The target is a bacterial peptidyl-prolyl cis-trans isomerase, an enzyme that helps proteins fold. Its binding site spreads over exposed strands and loops, mixing nonpolar patches with charged side chains.

Target sequence: MEIEKDRVVTMHYTLRGDNGSVLDSSEGKDPLSYLHGHGNLIPGLETRIEGKTAGEEMDVQVPSGEAYGAVDPEKKFDVPRSQFPPDAELEPGSQFRAEGEGGPVVVRVDSVEGDTVKIDANHPLAGVDLNFKVKVVEVREATAEEIEHGHSHGAGGHSH

Starting binder sequence: QNLKKIKKITRQDKLAEEIVSDFGLSSKAYSKVLQMAEEYFPDDEIDYESREEFREEFRKYLRQ

Co-folded model of the target and the binder:
């Protein structure tokens, strides 16, 4: 059974950044399952494993534009220090929760320049090319409920 | 410009962001993963073992 739209894929993965360091791996742990063809994974990964079958292993190179995108300068903001909690430690790399138009977002401090804090709301892997080593464990047909909800845990994730 | 109220980050925020990137999930998954993490950890008390348990349970949950 090949990986295609409306099939649930179970796979092991090892994710590396562009410097070759391992960011995460499922080896020795439970594999990941997802509903294919519904945008649940980054697009560069989904498209490159289409057509694969259980038992196949592959190295998948995902350019940043098909992963978490290029660094977007419009997601960088100058914010007055007074908008932060008064007891906040403001250093480059410090993380905060902000409320954006699309809901909560993690922001990171780029620098503190007097009373101005330069923050970044980009995804931490924006601009990063990724490598996934994938081992396909299983491919199955999705249930009607999974397809209706658009993800592999549709019954368990849709209302609870 | 459109960033409102800035608060201290929670461990659930960090965990949700990590899961999205580590599992190669679409960025659209962040809010849902965060909601699941907040339900699983109602307090901001996540030690390393509990964090790893949630990640394992999340992988199993996706199989249901």

The binder's N-terminal loop runs along the target strand around R97, and its three helices reach toward target P124, N40 and D30. All structures and effects described here come from computation, not from experiment. Substitutions always refer to the binder, and each design is made from and compared with the parent, the best design so far.

With E17D/F23N/E39Q, predicted affinity falls sharply, and no reliable complex emerges. In the parent's first helix, E17 forms a salt bridge with target R108, and F23 rests against target Y13 and L32. Shortening the acid or replacing the ring with a small amide could disturb either patch. Binder E39 has no lasting contact.

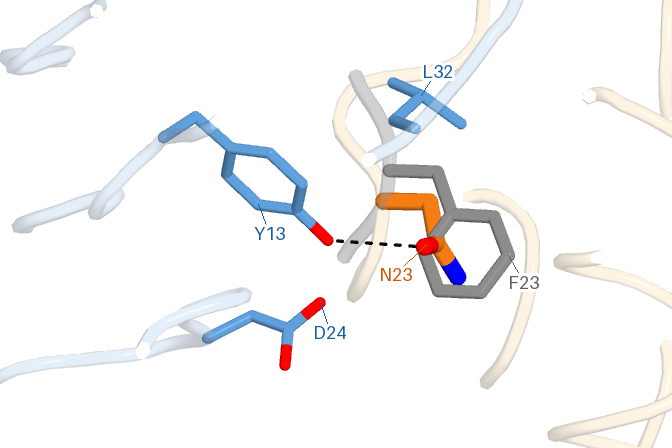
F23N is shown near target Y13, D24 and L32, with the old side chain gray, the new one orange and target residues blue. Each close-up shows one of several predicted models, with close polar atoms joined by dashes; the text follows the consensus of the predictions, so the two can differ.

K8Q/D22M/Q64H is expected to be a much weaker binder, and its placement is uncertain. It removes the charge that pairs binder K8 with target D87, but also the like-charge pairing of binder D22 with target D24. Binder Q64 only grazes the target. The individual effects cannot be separated.

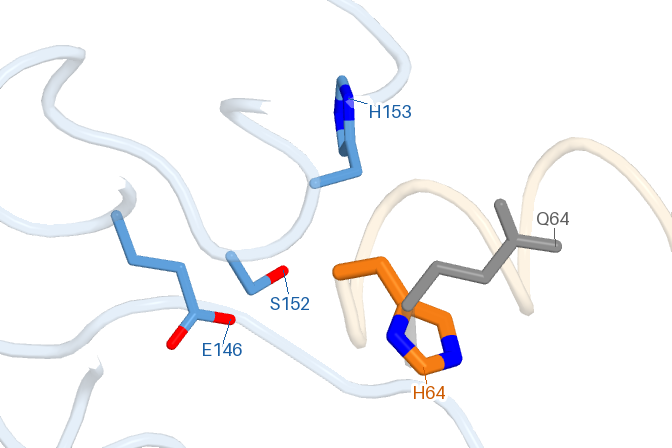
Q64H, laid onto the parent's pose, is shown with target E146, S152 and H153.

K14L is expected to help and becomes the new parent. The lysine in the first helix hardly reaches target Q95, whereas leucine packs against it. Binder I9, S21 and S26 also gain packing with target R97, Y68 and N40, respectively. A nonpolar side chain probably settles more easily against this strand.

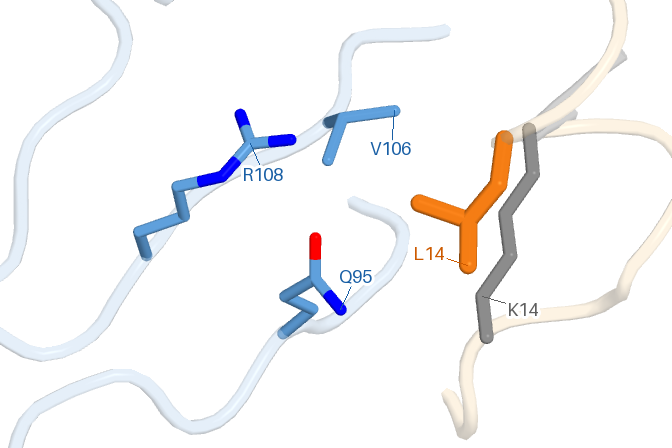
K14L is shown with target Q95, V106 and R108.

K8P/A29Y/S31A leaves computed binding about level, so the parent stays. Proline trades the salt bridge to target D87 for packing on target P85. In the second helix, Y29 reaches target N40 with a hydrogen bond and packing, as does binder K28, while A31 makes no stable contact. Binder L14 loses its packing on target Q95. Gains and losses may cancel.

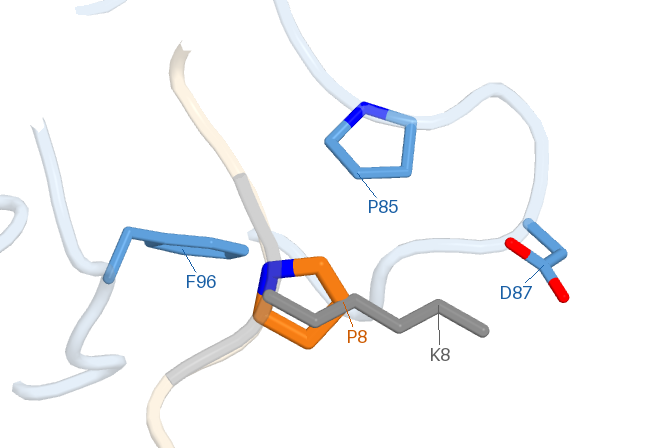
K8P is shown with target P85, D87 and F96.

Computed binding goes far down with L3Y/E17K/D22E/G24N, which cannot be placed with confidence. In the parent, L3 lies against target F77 and A98, E17 pairs with target R108, and G24 makes a backbone hydrogen bond to target I42. Extra bulk, a reversed charge or the loss of a flexible glycine could each matter, and position 22 remains acidic.

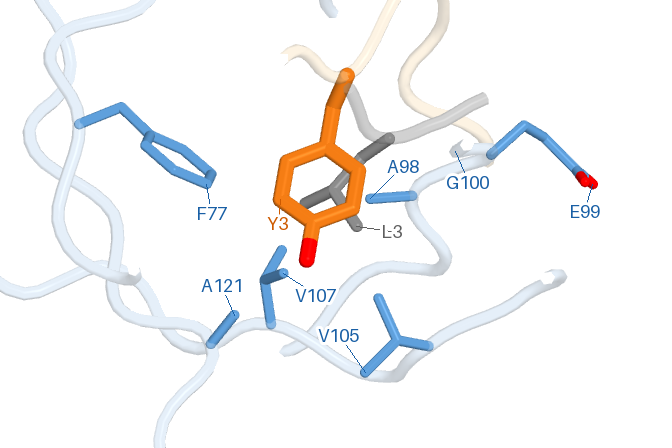
L3Y is shown among target F77, A98, E99, G100, V105, V107 and A121.

D13Q/S21W/Y30W/K60H is expected to hurt badly and yields no dependable binding mode. Glutamine cannot preserve the salt bridge from binder D13 to target R97, and binder K60 had rested on target D30. The tryptophans may be too large where binder S21 and Y30 meet target Y68 and P104.

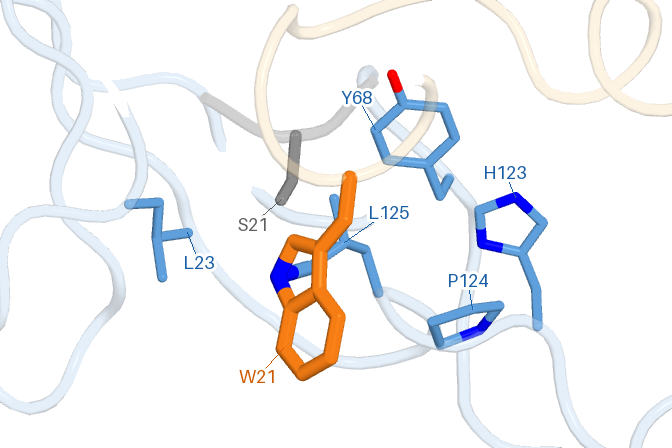
S21W is shown with target L23, Y68, H123, P124 and L125.

R59S alone makes predicted affinity fall steeply. From the third helix, the arginine hydrogen-bonds to target Y13 and the backbone of target D30, and packs against target K29 and D30. Serine offers only a hydrogen bond to the backbone of target P31, and packing loosens as far away as binder L14. Arginine's reach and hydrogen-bonding tip seem to outweigh its like charge near target K29.

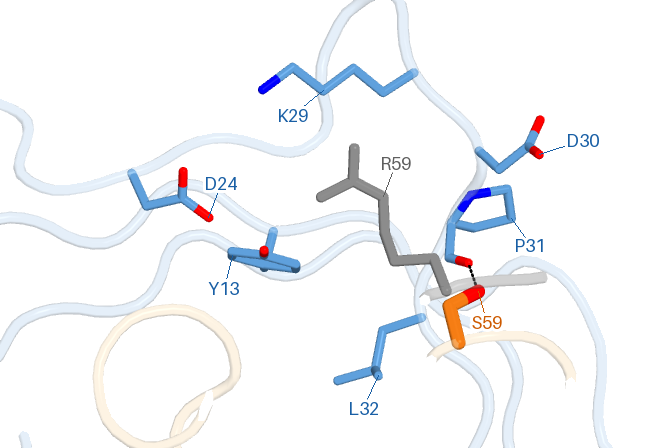
R59S is shown with target Y13, D24, K29, D30, P31 and L32.

L14D is expected to be a weaker binder. Aspartate scarcely meets target Q95, and binder I9 loses its packing on target R97, although binder K60 gains a salt bridge to target D30. Since leucine outperforms both lysine and aspartate, position 14 appears to favor nonpolar surface over either charge.

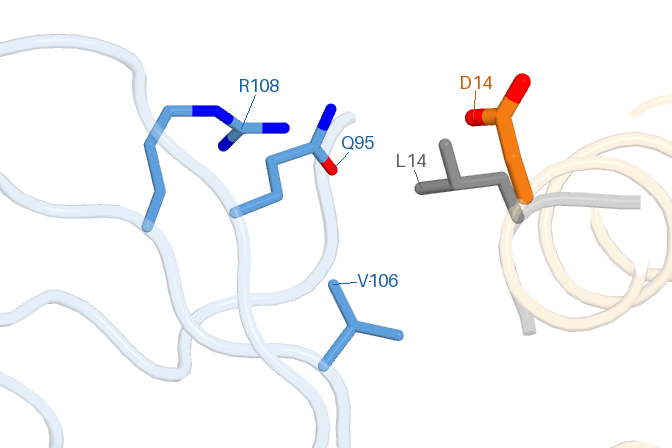
L14D is shown with target Q95, V106 and R108.

Computed binding goes up with K5N/A29Y/Y30F/S31A, and all four substitutions are carried forward. Binder Y29 and K28 again hydrogen-bond to and pack against target N40. F30, lacking tyrosine's hydroxyl, packs on target V106 as well as P104, and A31 also settles on P104. Position 5 remains peripheral, and binder L14 slips off target Q95. A less polar helix face plausibly suits this proline and valine patch, but no single substitution can be credited: A29Y and S31A gave no net gain alongside K8P.

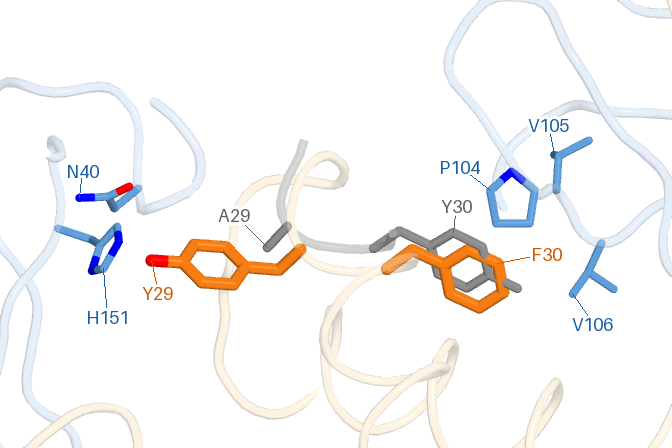
Y30F and A29Y are shown with target N40, P104, V105, V106 and H151.

N2H/E17K/R59N causes a large fall in predicted affinity. Binder position 2 stays at the fringe. K17 exchanges the salt bridge to target R108 for a hydrogen bond to target Q95. N59 bonds to the backbone of target D30 and P31 but no longer to Y13, while binder E56 and K60 lose contacts with the same loop. As with serine, a shorter residue at 59 seems unable to hold this region.

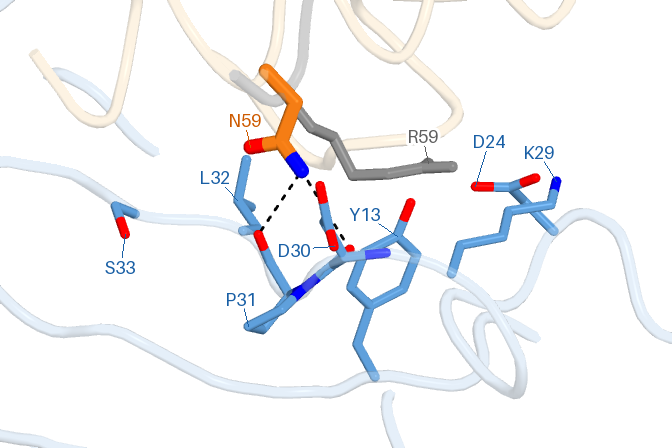
R59N is shown with target Y13, D24, K29, D30, P31, L32 and S33.

E17K on its own is expected to hurt, though less than the preceding combination. Lysine keeps the packing on target V106 and P124 and hydrogen-bonds to target Q95, but loses the salt bridge to target R108. Either that loss or the new positive charge could be responsible.

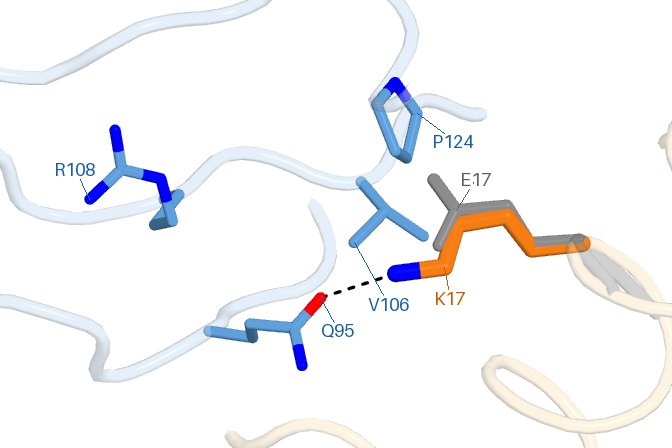
E17K is shown with target Q95, V106, R108 and P124.

With E17Q, predicted affinity is essentially unchanged, and the parent keeps its glutamate. Glutamine preserves the packing on target V106 and P124 without the salt bridge. The bridge therefore looks dispensable, and lysine's penalty more likely comes from bringing a positive charge toward target R108.

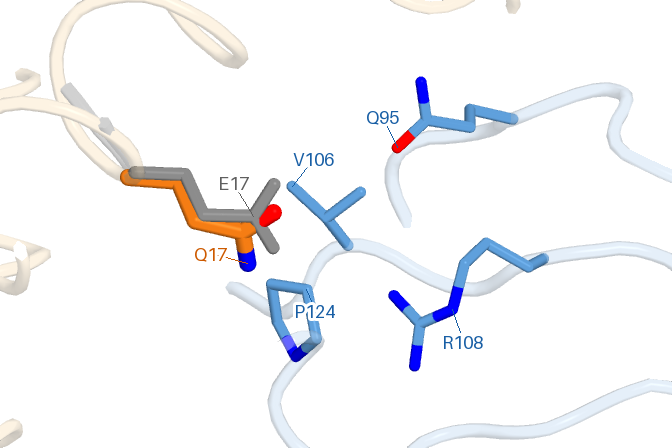
E17Q is shown with target Q95, V106, R108 and P124.

K7I/G24D/Q64V is expected to be a far weaker binder, with no trustworthy pose. The parent's K7, G24 and Q64 make backbone hydrogen bonds to target R97, I42 and G154, respectively. Side chains can alter such bonds indirectly, and glycine in particular may allow a loop shape that aspartate resists, though this design does not isolate that effect.

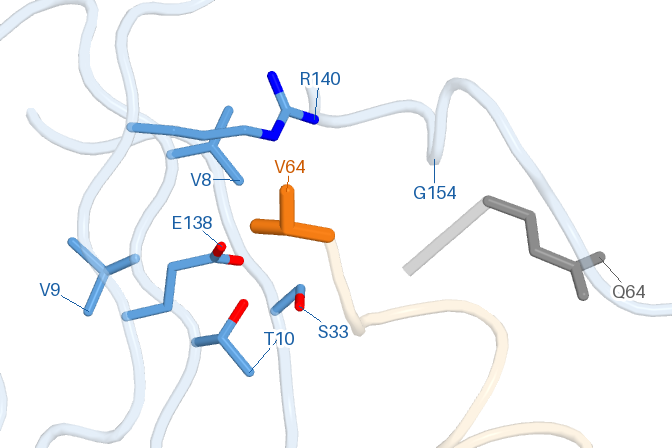
Q64V, laid onto the parent's pose, is shown with target V8, V9, T10, S33, E138, R140 and G154.

Under K8F/L25F/E56D, computed binding goes down substantially. F8 spreads across target P85, D87, A88 and F96 at the cost of the salt bridge, and F25 adds packing on target L41. However, the shorter D56 loses its hold on target K29 and D30, binder S26 and K28 each lose a contact with target N40, and binder S21 shifts from target Y68 to H123. New aromatic packing apparently fails to repay the disruption.

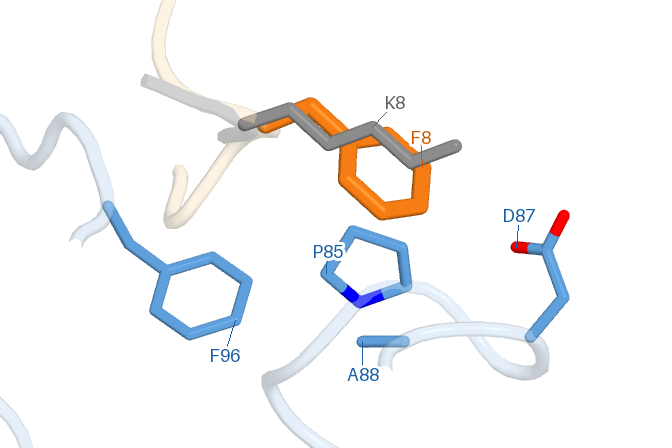
K8F is shown with target P85, D87, A88 and F96.

Predicted affinity falls a long way with K7Y/L25W/S26I/R55Y, and the model finds no convincing complex. The parent's K7, L25 and S26 bond through their backbones to target R97, Y68 and N40, respectively, where bulkier side chains might crowd the fit. Tyrosine also removes the charge that pairs binder R55 with target D24.

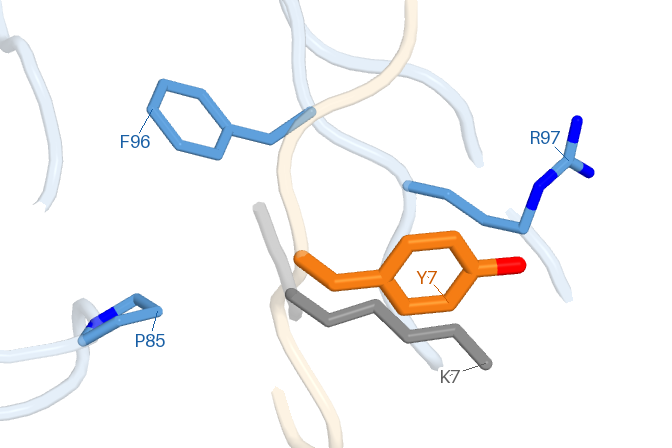
K7Y is shown with target P85, F96 and R97.

Q12R/R55K/R63K is expected to be a stronger binder and replaces the parent. R12 has no persistent target contact, K55 keeps the salt bridge to target D24, and K63 still packs on target S33 but loses the backbone bond to target G154. Elsewhere, binder Y29 gains packing and a hydrogen bond with target H153, while binder E52 approaches the like charge of target D24. The substituted residues' own contacts do not explain the gain.

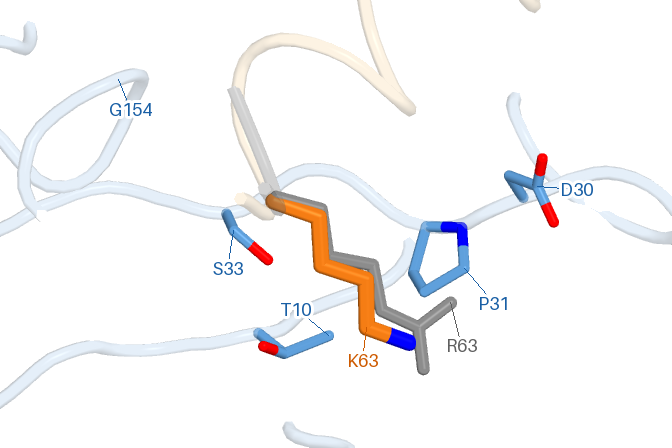
R63K is shown with target T10, D30, P31, S33 and G154.

This last design is the best overall, with a confidently modelled interface and much higher predicted affinity than the start. It carries K5N/Q12R/K14L/A29Y/Y30F/S31A/R55K/R63K.

Final binder sequence: QNLKNIKKITRRDLLAEEIVSDFGLSSKYFAKVLQMAEEYFPDDEIDYESREEFKEEFRKYLKQ

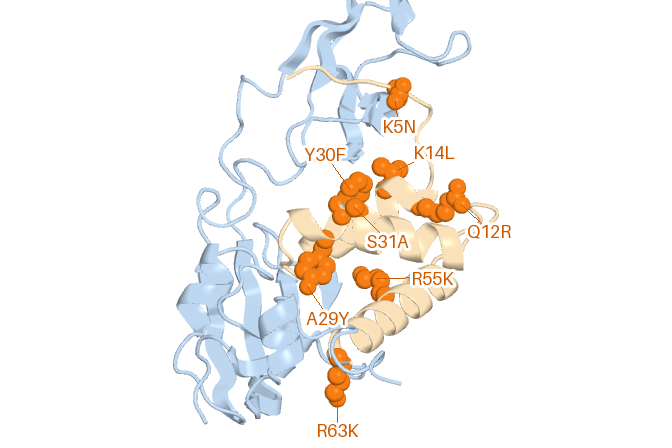
The final complex is shown with the target pale blue, the binder pale orange and side chains that differ from the start as orange spheres.

The predictions favor a binder that keeps arginine at 59 to reach target Y13 and D30, leucine at 14 beside target Q95, and glutamate or glutamine at 17 against target V106 and P124. Evidence from combined substitutions also supports tyrosine at 29 toward target N40 and H153, nonpolar F30 and A31 over target P104, and a positive residue at 55 facing target D24.

The modelled interface further rests on nonpolar binder L3, I6, I9 and F23, salt bridges from binder K8 and D13 to target D87 and R97, and backbone bonds from binder positions 4, 7 and 24 to 26, though none is tested alone. The predictions argue against a short side chain at 59, a charge at 14 and a positive charge at 17. More tentatively, they discourage replacing binder G24, shortening E56 or adding bulk at positions 21 and 25.